# A minibinder interface on the transglycosylase TivB1

A helical tryptophan, accompanied by aliphatic residues and tyrosines, distinguishes the site examined here on TivB1, a transglycosylase of P-type type IV secretion from Gammaproteobacteria. All structures and outcomes below are computational predictions, not measurements.

Target sequence: MNIYGFFIALLFLVSKGAWAFCYEKAGATYQIDPLLLIAISQVESGLNPNATNINKKGTKNQSEDIGLMQINSTWLPMLSDKWNITREKLISDPCQNVYVGAYILAMNISKNGVNWQSIGAYNAGFKEGRDAARIKYAKKVYNVYLDLKRGNRMDIIAKATKGERVK

Starting minibinder, 71 residues: MTLKEIYEKMTVAELEKELRELEAKFEYYSPKLAKVVYFGGPDEDQDKYAEELDFIEYQMALVEKLLRERQ

The predicted pose of the binder on its target:
């Protein structure tokens, strides 16, 4: 594999744009590495702000996963009440979608600690008997995270640690 | 003597003890790597923790394979 071709392709994927900026801001708000948030978004939607998926279609328990971070529609009552965030905004405002995803991850951390299970719970929740699903998801996210870090390490580190540079 | 050869000489009880010790090492390093992934950190720390966990997983795979073969 040509290292320059690999590097250029990753730079293109995380290149300047509203949604790249969104991950940096959400990460700063919740003190989460933006690269982890991008990795989750890649796994969840392929970085597509218009992605939607229906769960349990046609049933009483039907729900929807919405946008870049695949925010589940069961969050909408709380998001509307607390922050006036609507389904439409989760699609049309990528930064709001990413912010909510970072909030959910922060809540998982608060509930179960800074560990791989909290990443896995982003997809699989904390229900009993879901250990294997949580680990599978966490490994998928970690592999994307590694690809991003190795192709974009210096640029992302410089952006994320502006106040921590040593001369 | 290779690590595989060392484990092959162990009894089932010894392999089970080794697996518990490896699980304890995994639980020590796993949250350390997770913190680097969540919050960022020096590449040195990430590389260190990842290398330890990779080796632990390799050891666990060998031990688990031997335990399965002896059932």
């Amino acid at each position: 594999m040509n290292i320059y071709g690999f590097f250029i392709a990753l730079l293109f994927l995380v290149s300047k744009g509203a949604w790249a900026f969104c991950y940096e801001k959400a990460g700063a708000t919740y003190q989460i590495d933006p690269l982890l948030l991008i990795a989750i978004s890649q796994v969840e939607s392929g970085l597509n702000p218009n992605a939607t998926n229906i769960n349990k279609k046609g049933t009483k328990n039907q729900s929807e996963d919405i946008g870049l971070m695949q925010i589940n529609s069961t969050w909408l009552p709380m998001l509307s009440d607390k922050w006036n965030i609507t389904r439409e905004k989760l699609i049309s405002d990528p930064c709001q979608n990413v912010y909510v995803g970072a909030y959910i991850l922060a809540m998982n951390i608060s509930k179960n600690g800074v560990n791989w299970q909290s990443i896995g719970a982003y997809n699989a929740g904390f229900k009993e008997g879901r250990d294997a699903a949580r680990i599978k998801y966490a490994k998928k996210v970690y592999n994307v995270y590694l690809d991003l870090k190795r192709g974009n390490r210096m640029d992302i580190i410089a952006k994320a640690t502006k106040g921590e540079r040593v001369k | 003597m290779t690590l595989k050869e060392i484990y092959e000489k162990m009894t089932v009880a010894e392999l089970e003890k080794e697996l518990r010790e490896l699980e304890a090492k995994f639980e020590y390093y796993s949250p350390k790597l997770a913190k680097v992934v969540y919050f960022g950190g020096p590449d040195e720390d990430q590389d260190k923790y990842a290398e330890e966990l990779d080796f632990i997983e390799y050891q666990m795979a060998l031990v688990e394979k031997l335990l399965r073969e002896r059932q």

The binder's second helix lies against that tryptophan, target W116, while its third reaches target K149. Residues belong to the binder unless labelled as the target's. Each mutant is made from, and compared with, the incumbent, the best design so far. Mutations are carried forward only where stated.

## Helix 2 and the hydrophobic patch

In the modelled complex, V36I+V37A+Y38I binds less favorably than the incumbent. Originally, V36 grazes the target, V37 rests against target L36, W116, Y142 and Y145, and Y38 meets a patch including target L36, L105, I109 and V114. The mutant has no reliable pose, but smaller side chains at 37 and 38 may leave these surfaces underfilled.

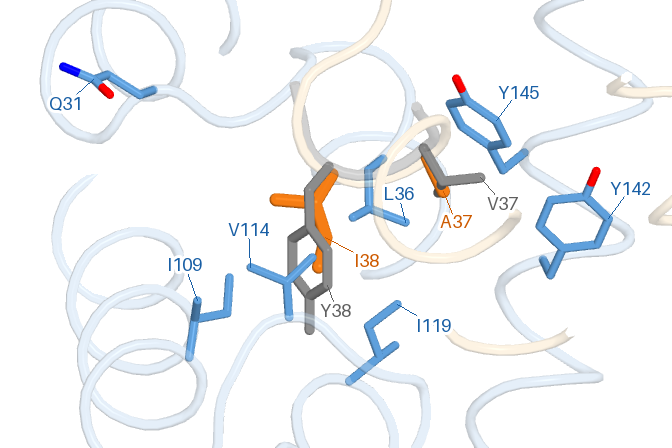
Y38I and V37A near target L36, I109 and Y145, with old side chains gray, new ones orange and target residues blue. Throughout, dashed lines are the polar contacts of just the one model drawn; a bond that most other predictions lack is treated as absent in the text.

L33Y+Y38F+D43N is predicted to bind far worse and cannot be placed confidently. It adds a hydroxyl and bulk where L33 touches target W116 and Y142, removes the Y38 hydroxyl, and neutralizes D43, the salt-bridge partner of target K149. These effects are not separable here.

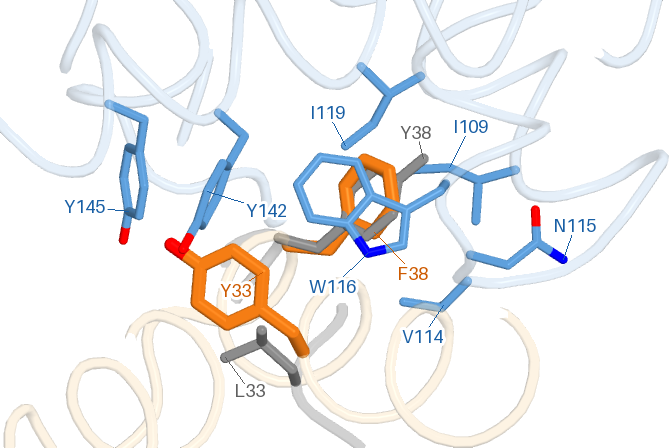
Y38F and L33Y beside target I109, W116 and Y142.

A34F+V37W+D43R compromises predicted affinity. A34 and V37 both sit against target W116, where large rings may not fit, and arginine puts positive charge near target K149. No dependable pose is available to test either explanation.

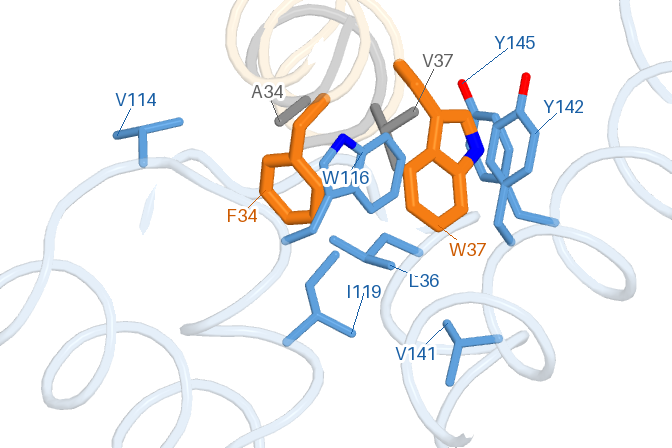
V37W and A34F laid onto the incumbent's pose, near target L36, W116 and Y142.

L3M+Y38F represents essentially no change in computed binding. Position 3, in helix 1, makes no steady contact either way. F38 gives up hydrogen bonds to the backbone of target N115 and I119, but keeps most hydrophobic contacts and the main-chain bond to target D33, and adds target I32. The hydroxyl thus appears dispensable.

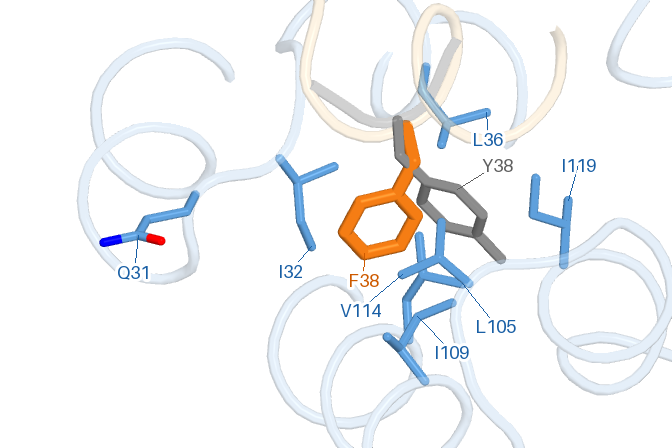
Y38F among target I32, L36, L105 and I109.

Y38H+A50Y appears strongly unfavorable to modelled binding, and its pose is uncertain. Histidine is a smaller, more polar ring for an aliphatic patch, while tyrosine could crowd helix 3 where A50 only brushes target Y142.

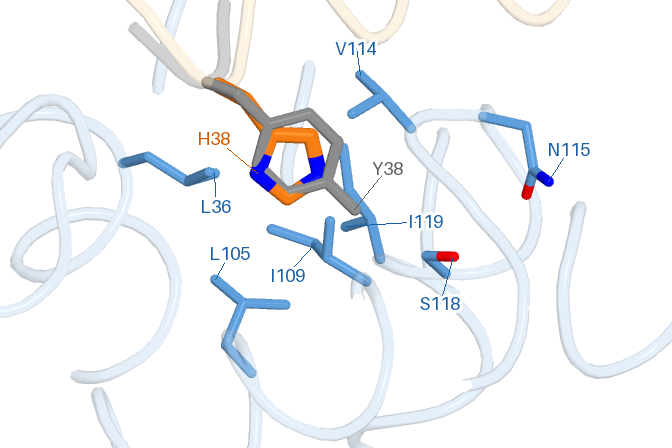
Y38H near target L36, L105, I109 and V114.

In simulations, L33F+V37I binds far less favorably than the incumbent. Both mutations enlarge side chains already touching target W116 and Y142. Overpacking is plausible despite the conservative chemistry, although no trustworthy pose shows it.

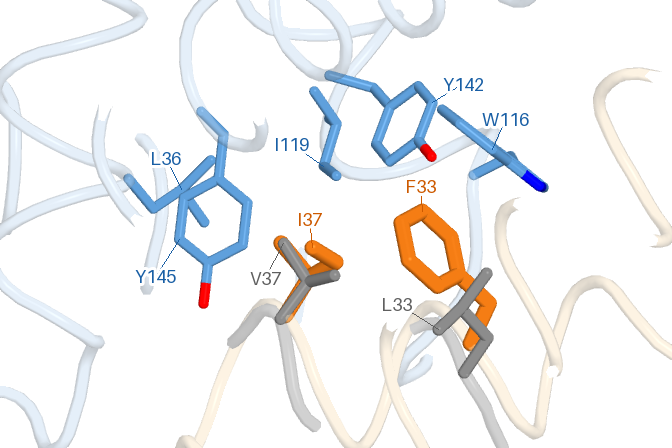
V37I and L33F beside target W116, Y142 and Y145.

A34N+V37I is also expected to bind far worse, with its placement unresolved. Asparagine introduces an amide where the A34 methyl meets target N115 and W116. The recurrence of V37I suggests limited room at 37, without isolating it.

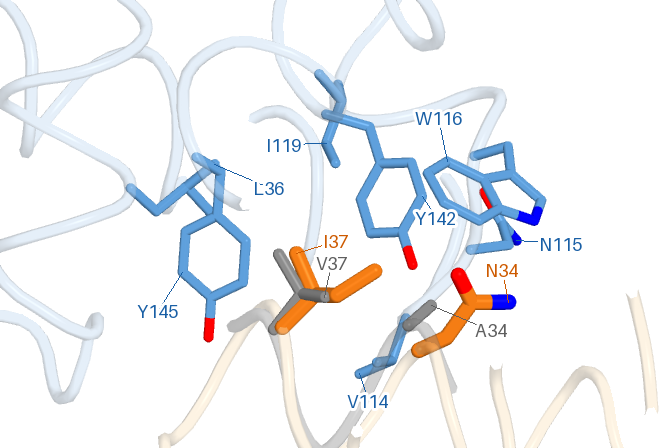
V37I and A34N near target L36, N115 and W116.

## The aromatic pair at the end of helix 2

T2N+Y38F+F39Y greatly boosts predicted affinity and becomes the incumbent. Loop position 2 has no lasting target contact, F38 again reaches target I32, and Y39 leans on target V114 as F39 did. S30 loses a hydrogen bond to target W116. Since Y38F was neutral alongside L3M, F39Y or T2N may matter, but the contacts do not explain the gain.

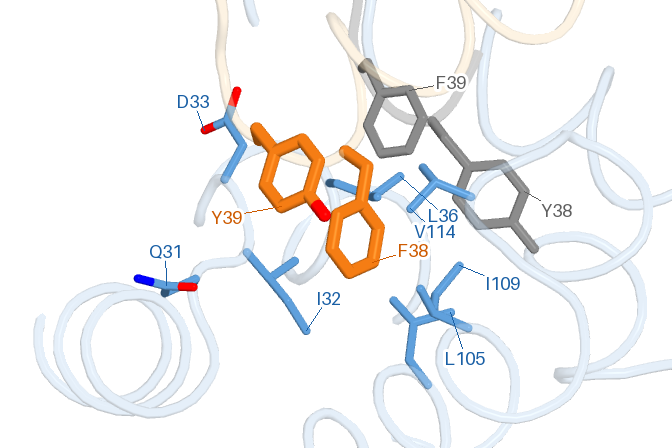
Y38F and F39Y beside target I32, D33, L36 and V114.

F38Y+Y39F is a computed regression from the incumbent. Restoring the original rings recovers the hydrogen bonds from Y38 to target N115 and I119 and from S30 to target W116. However, K35 loses its packing against target V114, and Q46 its bond to target Y145. Because N2 is retained, the comparison favors the F38 and Y39 pair itself.

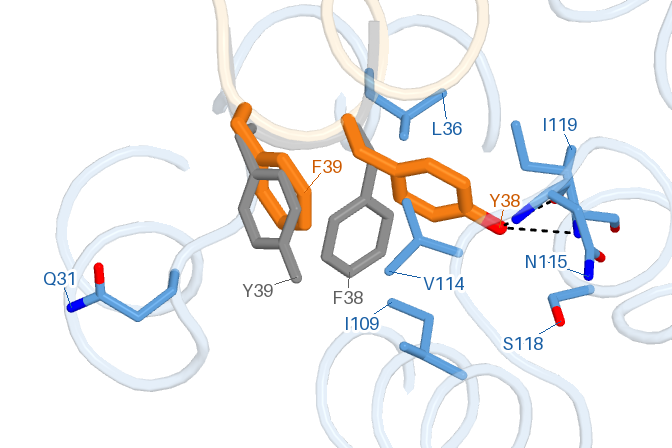
F38Y and Y39F near target V114, N115 and I119.

## Helix 3 and the tryptophan flank

F26K+D43R+E57D seems unfavorable to predicted binding. Positions 26 and 57 make no steady contacts before or after. R43 scarcely reaches target K149, with which D43 formed a salt bridge, and Q46 loses its bond to target Y145. Charge reversal is the likeliest cause, though it is not tested alone.

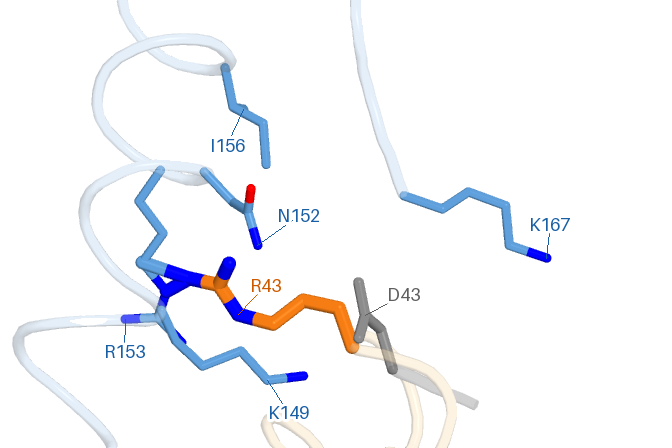
D43R near target K149, N152 and R153.

In the modelled complex, A34K+Q46R+E57R binds far less favorably and has no well-defined pose. Lysine may be too long for the alanine's place against target N115 and W116. Arginine replaces Q46, which hydrogen-bonds to target Y145 and K149, and could repel that lysine.

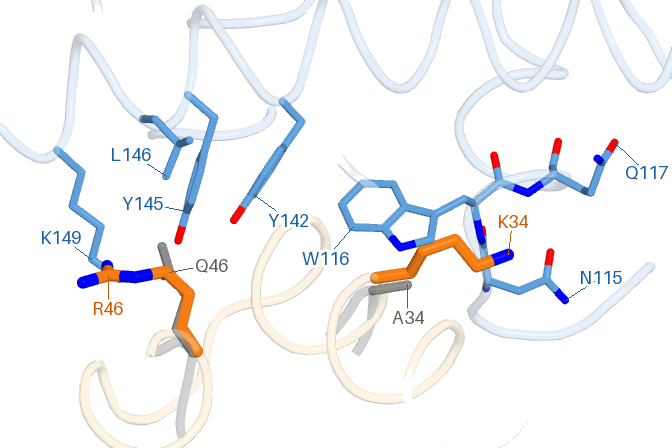
Q46R and A34K laid onto the incumbent's pose, near target W116, Y145 and K149.

L33F+D47E is predicted to bind far worse. F33 touches target W116 and Y142, whereas the incumbent's L33 touches only the tryptophan, and neither acid at 47 engages the target steadily. The contacts leave this loss unexplained.

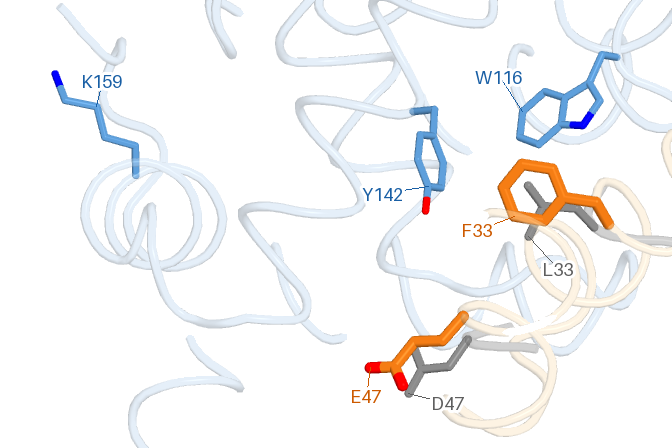
L33F and D47E with target W116, Y142 and K159.

G40K+Q46V severely compromises computed affinity. In the loop after helix 2, K40 presses against target D33, which glycine only skimmed, while V46 cannot keep the glutamine's hydrogen bonds. The binder shifts: F26 and S30 gain packing against target W116, and F26 against target I135, but A34 and V37 leave the tryptophan and F38 leaves target L36. The new contacts apparently do not compensate for unseating the central ones.

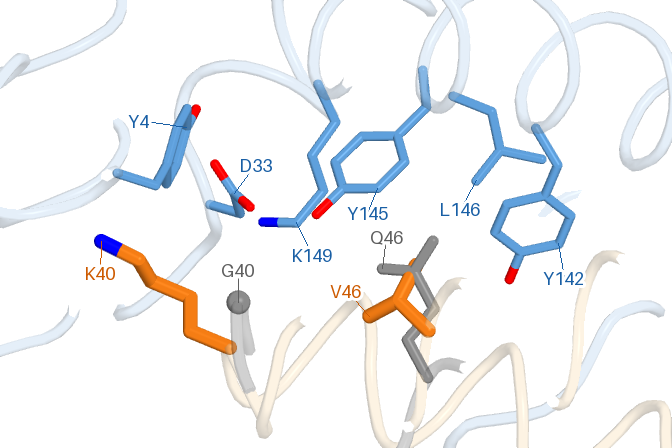
Q46V and G40K beside target D33, Y145, L146 and K149.

## The contact face of helix 2

F26S+A34E is a large predicted regression, without a credible pose. F26 has no steady contact in the incumbent, so suspicion falls on the carboxylate introduced against target N115 and W116. An effect of F26S on the binder's fold remains possible.

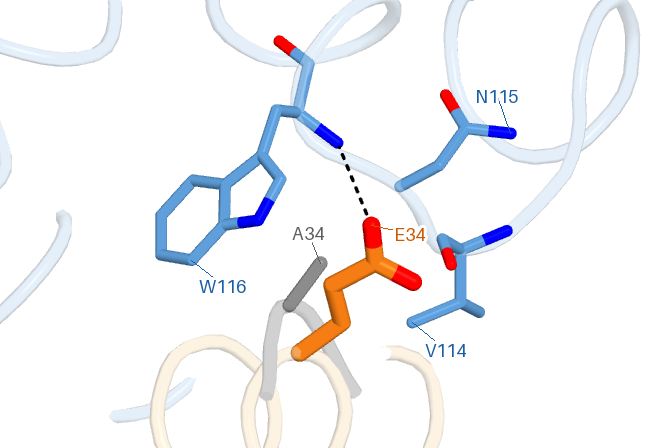
A34E beside target V114, N115 and W116.

F26Q+V37A+F38W appears highly unfavorable to modelled binding, and its geometry is undetermined. Alanine would shorten the reach of position 37 toward the target's aromatic residues, while an indole may exceed the space F38 occupies.

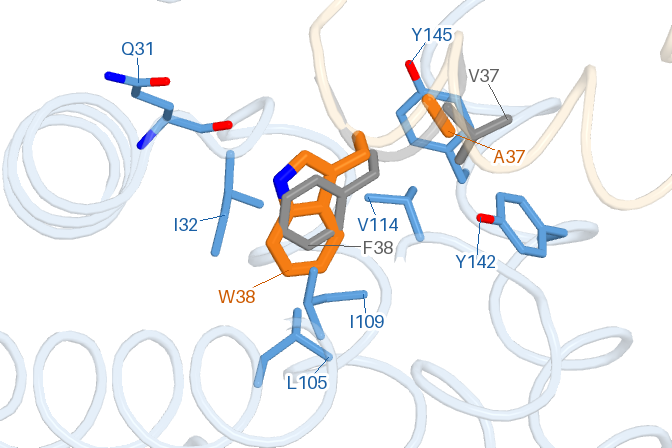
F38W and V37A near target I32, L105, I109 and Y145.

In simulations, S30L+F38W binds far less favorably, again with no secure placement. S30 contributes a backbone hydrogen bond with target W116, which a bulkier side chain might disturb. Both F38W mutants are consistent with a size limit at 38, though each carries other mutations.

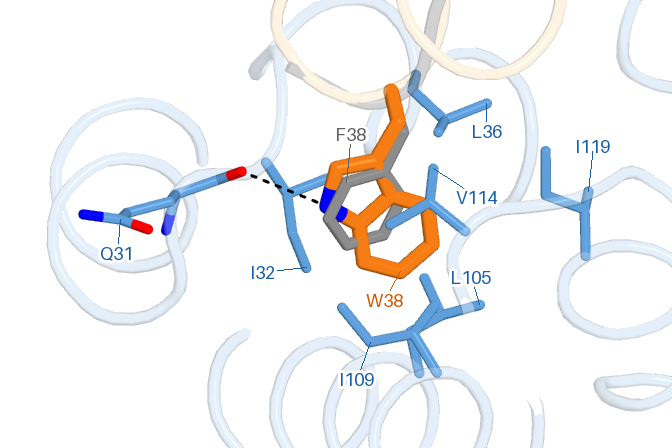
F38W among target I32, L36, L105 and V114.

K35E+Y39N+E57R is expected to bind far worse and cannot be positioned reliably. K35 and Y39 both lie against target V114, whereas E57 has no steady partner. Shorter polar side chains probably cover that valine less well than a lysine's methylenes and an aromatic ring.

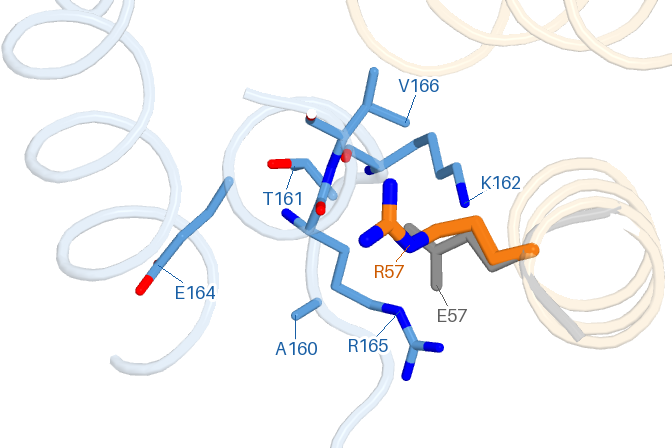
E57R laid onto the incumbent's pose, near target K162, E164 and R165.

F38H+D54E+E57Q sharply reduces predicted affinity, leaving the pose in doubt. Of the replaced residues, only F38 consistently contacts the target. As with Y38H, a polar imidazole may suit the aliphatic patch poorly.

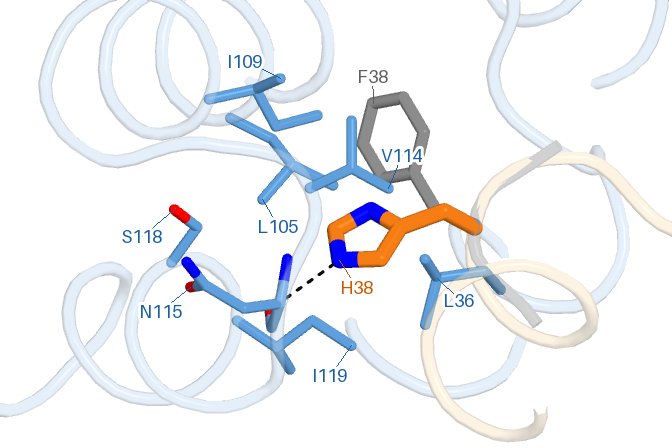
F38H near target L36, L105, I109 and I119.

## Helix 3 and the basic edge

P31N+Q46I is a computed improvement and becomes the incumbent. In helix 2, N31 grazes target V114, as proline did, and also target N115. I46 trades hydrogen bonds to target Y145 and K149 for packing against that lysine, presumably along its hydrocarbon stem. Target K149 also gains a backbone hydrogen bond from G41 and packing from D43, while D47 forms a salt bridge with target R150. Removing a helical proline may help too, so neither mutation can take sole credit.

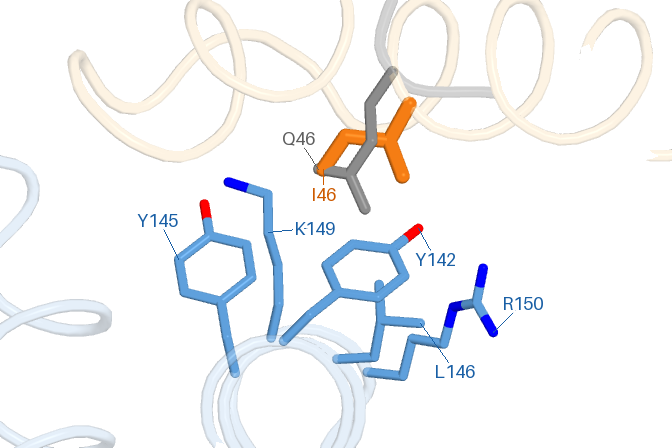
Q46I beside target Y145, L146, K149 and R150.

## The interface as a whole

The best design overall carries T2N+P31N+Y38F+F39Y+Q46I. It is predicted to bind far better than the starting design, with a confidently modelled interface.

Final sequence: MNLKEIYEKMTVAELEKELRELEAKFEYYSNKLAKVVFYGGPDEDIDKYAEELDFIEYQMALVEKLLRERQ

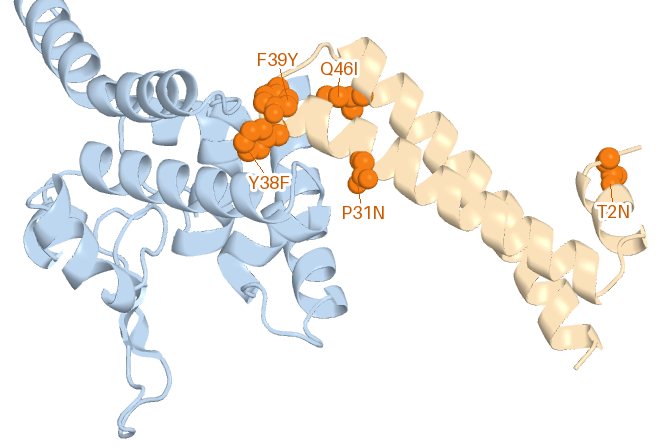
The final complex, with the target pale blue, the binder pale orange and side chains that differ from the start as orange spheres.

The predictions favor a helix presenting compact side chains to target W116: S30, L33, A34 and V37. At 38 they favor a six-membered aromatic ring against the target's aliphatic patch, with the main chain bonded to target D33. The preferred pairing is F38 with Y39, which joins K35 in covering target V114. Toward target K149 and R150, they favor acids at 43 and 47, glycines in the adjoining loop and, at least alongside N31, isoleucine at 46.

The predictions disfavor mutants with larger residues at 30, 33 or 34, a smaller or larger replacement for V37, or histidine, isoleucine or tryptophan at 38. The same holds for short polar residues at 35 and 39 and positive charge at 40, 43 or 46. Because every mutant combines mutations, these preferences for individual positions remain inferences.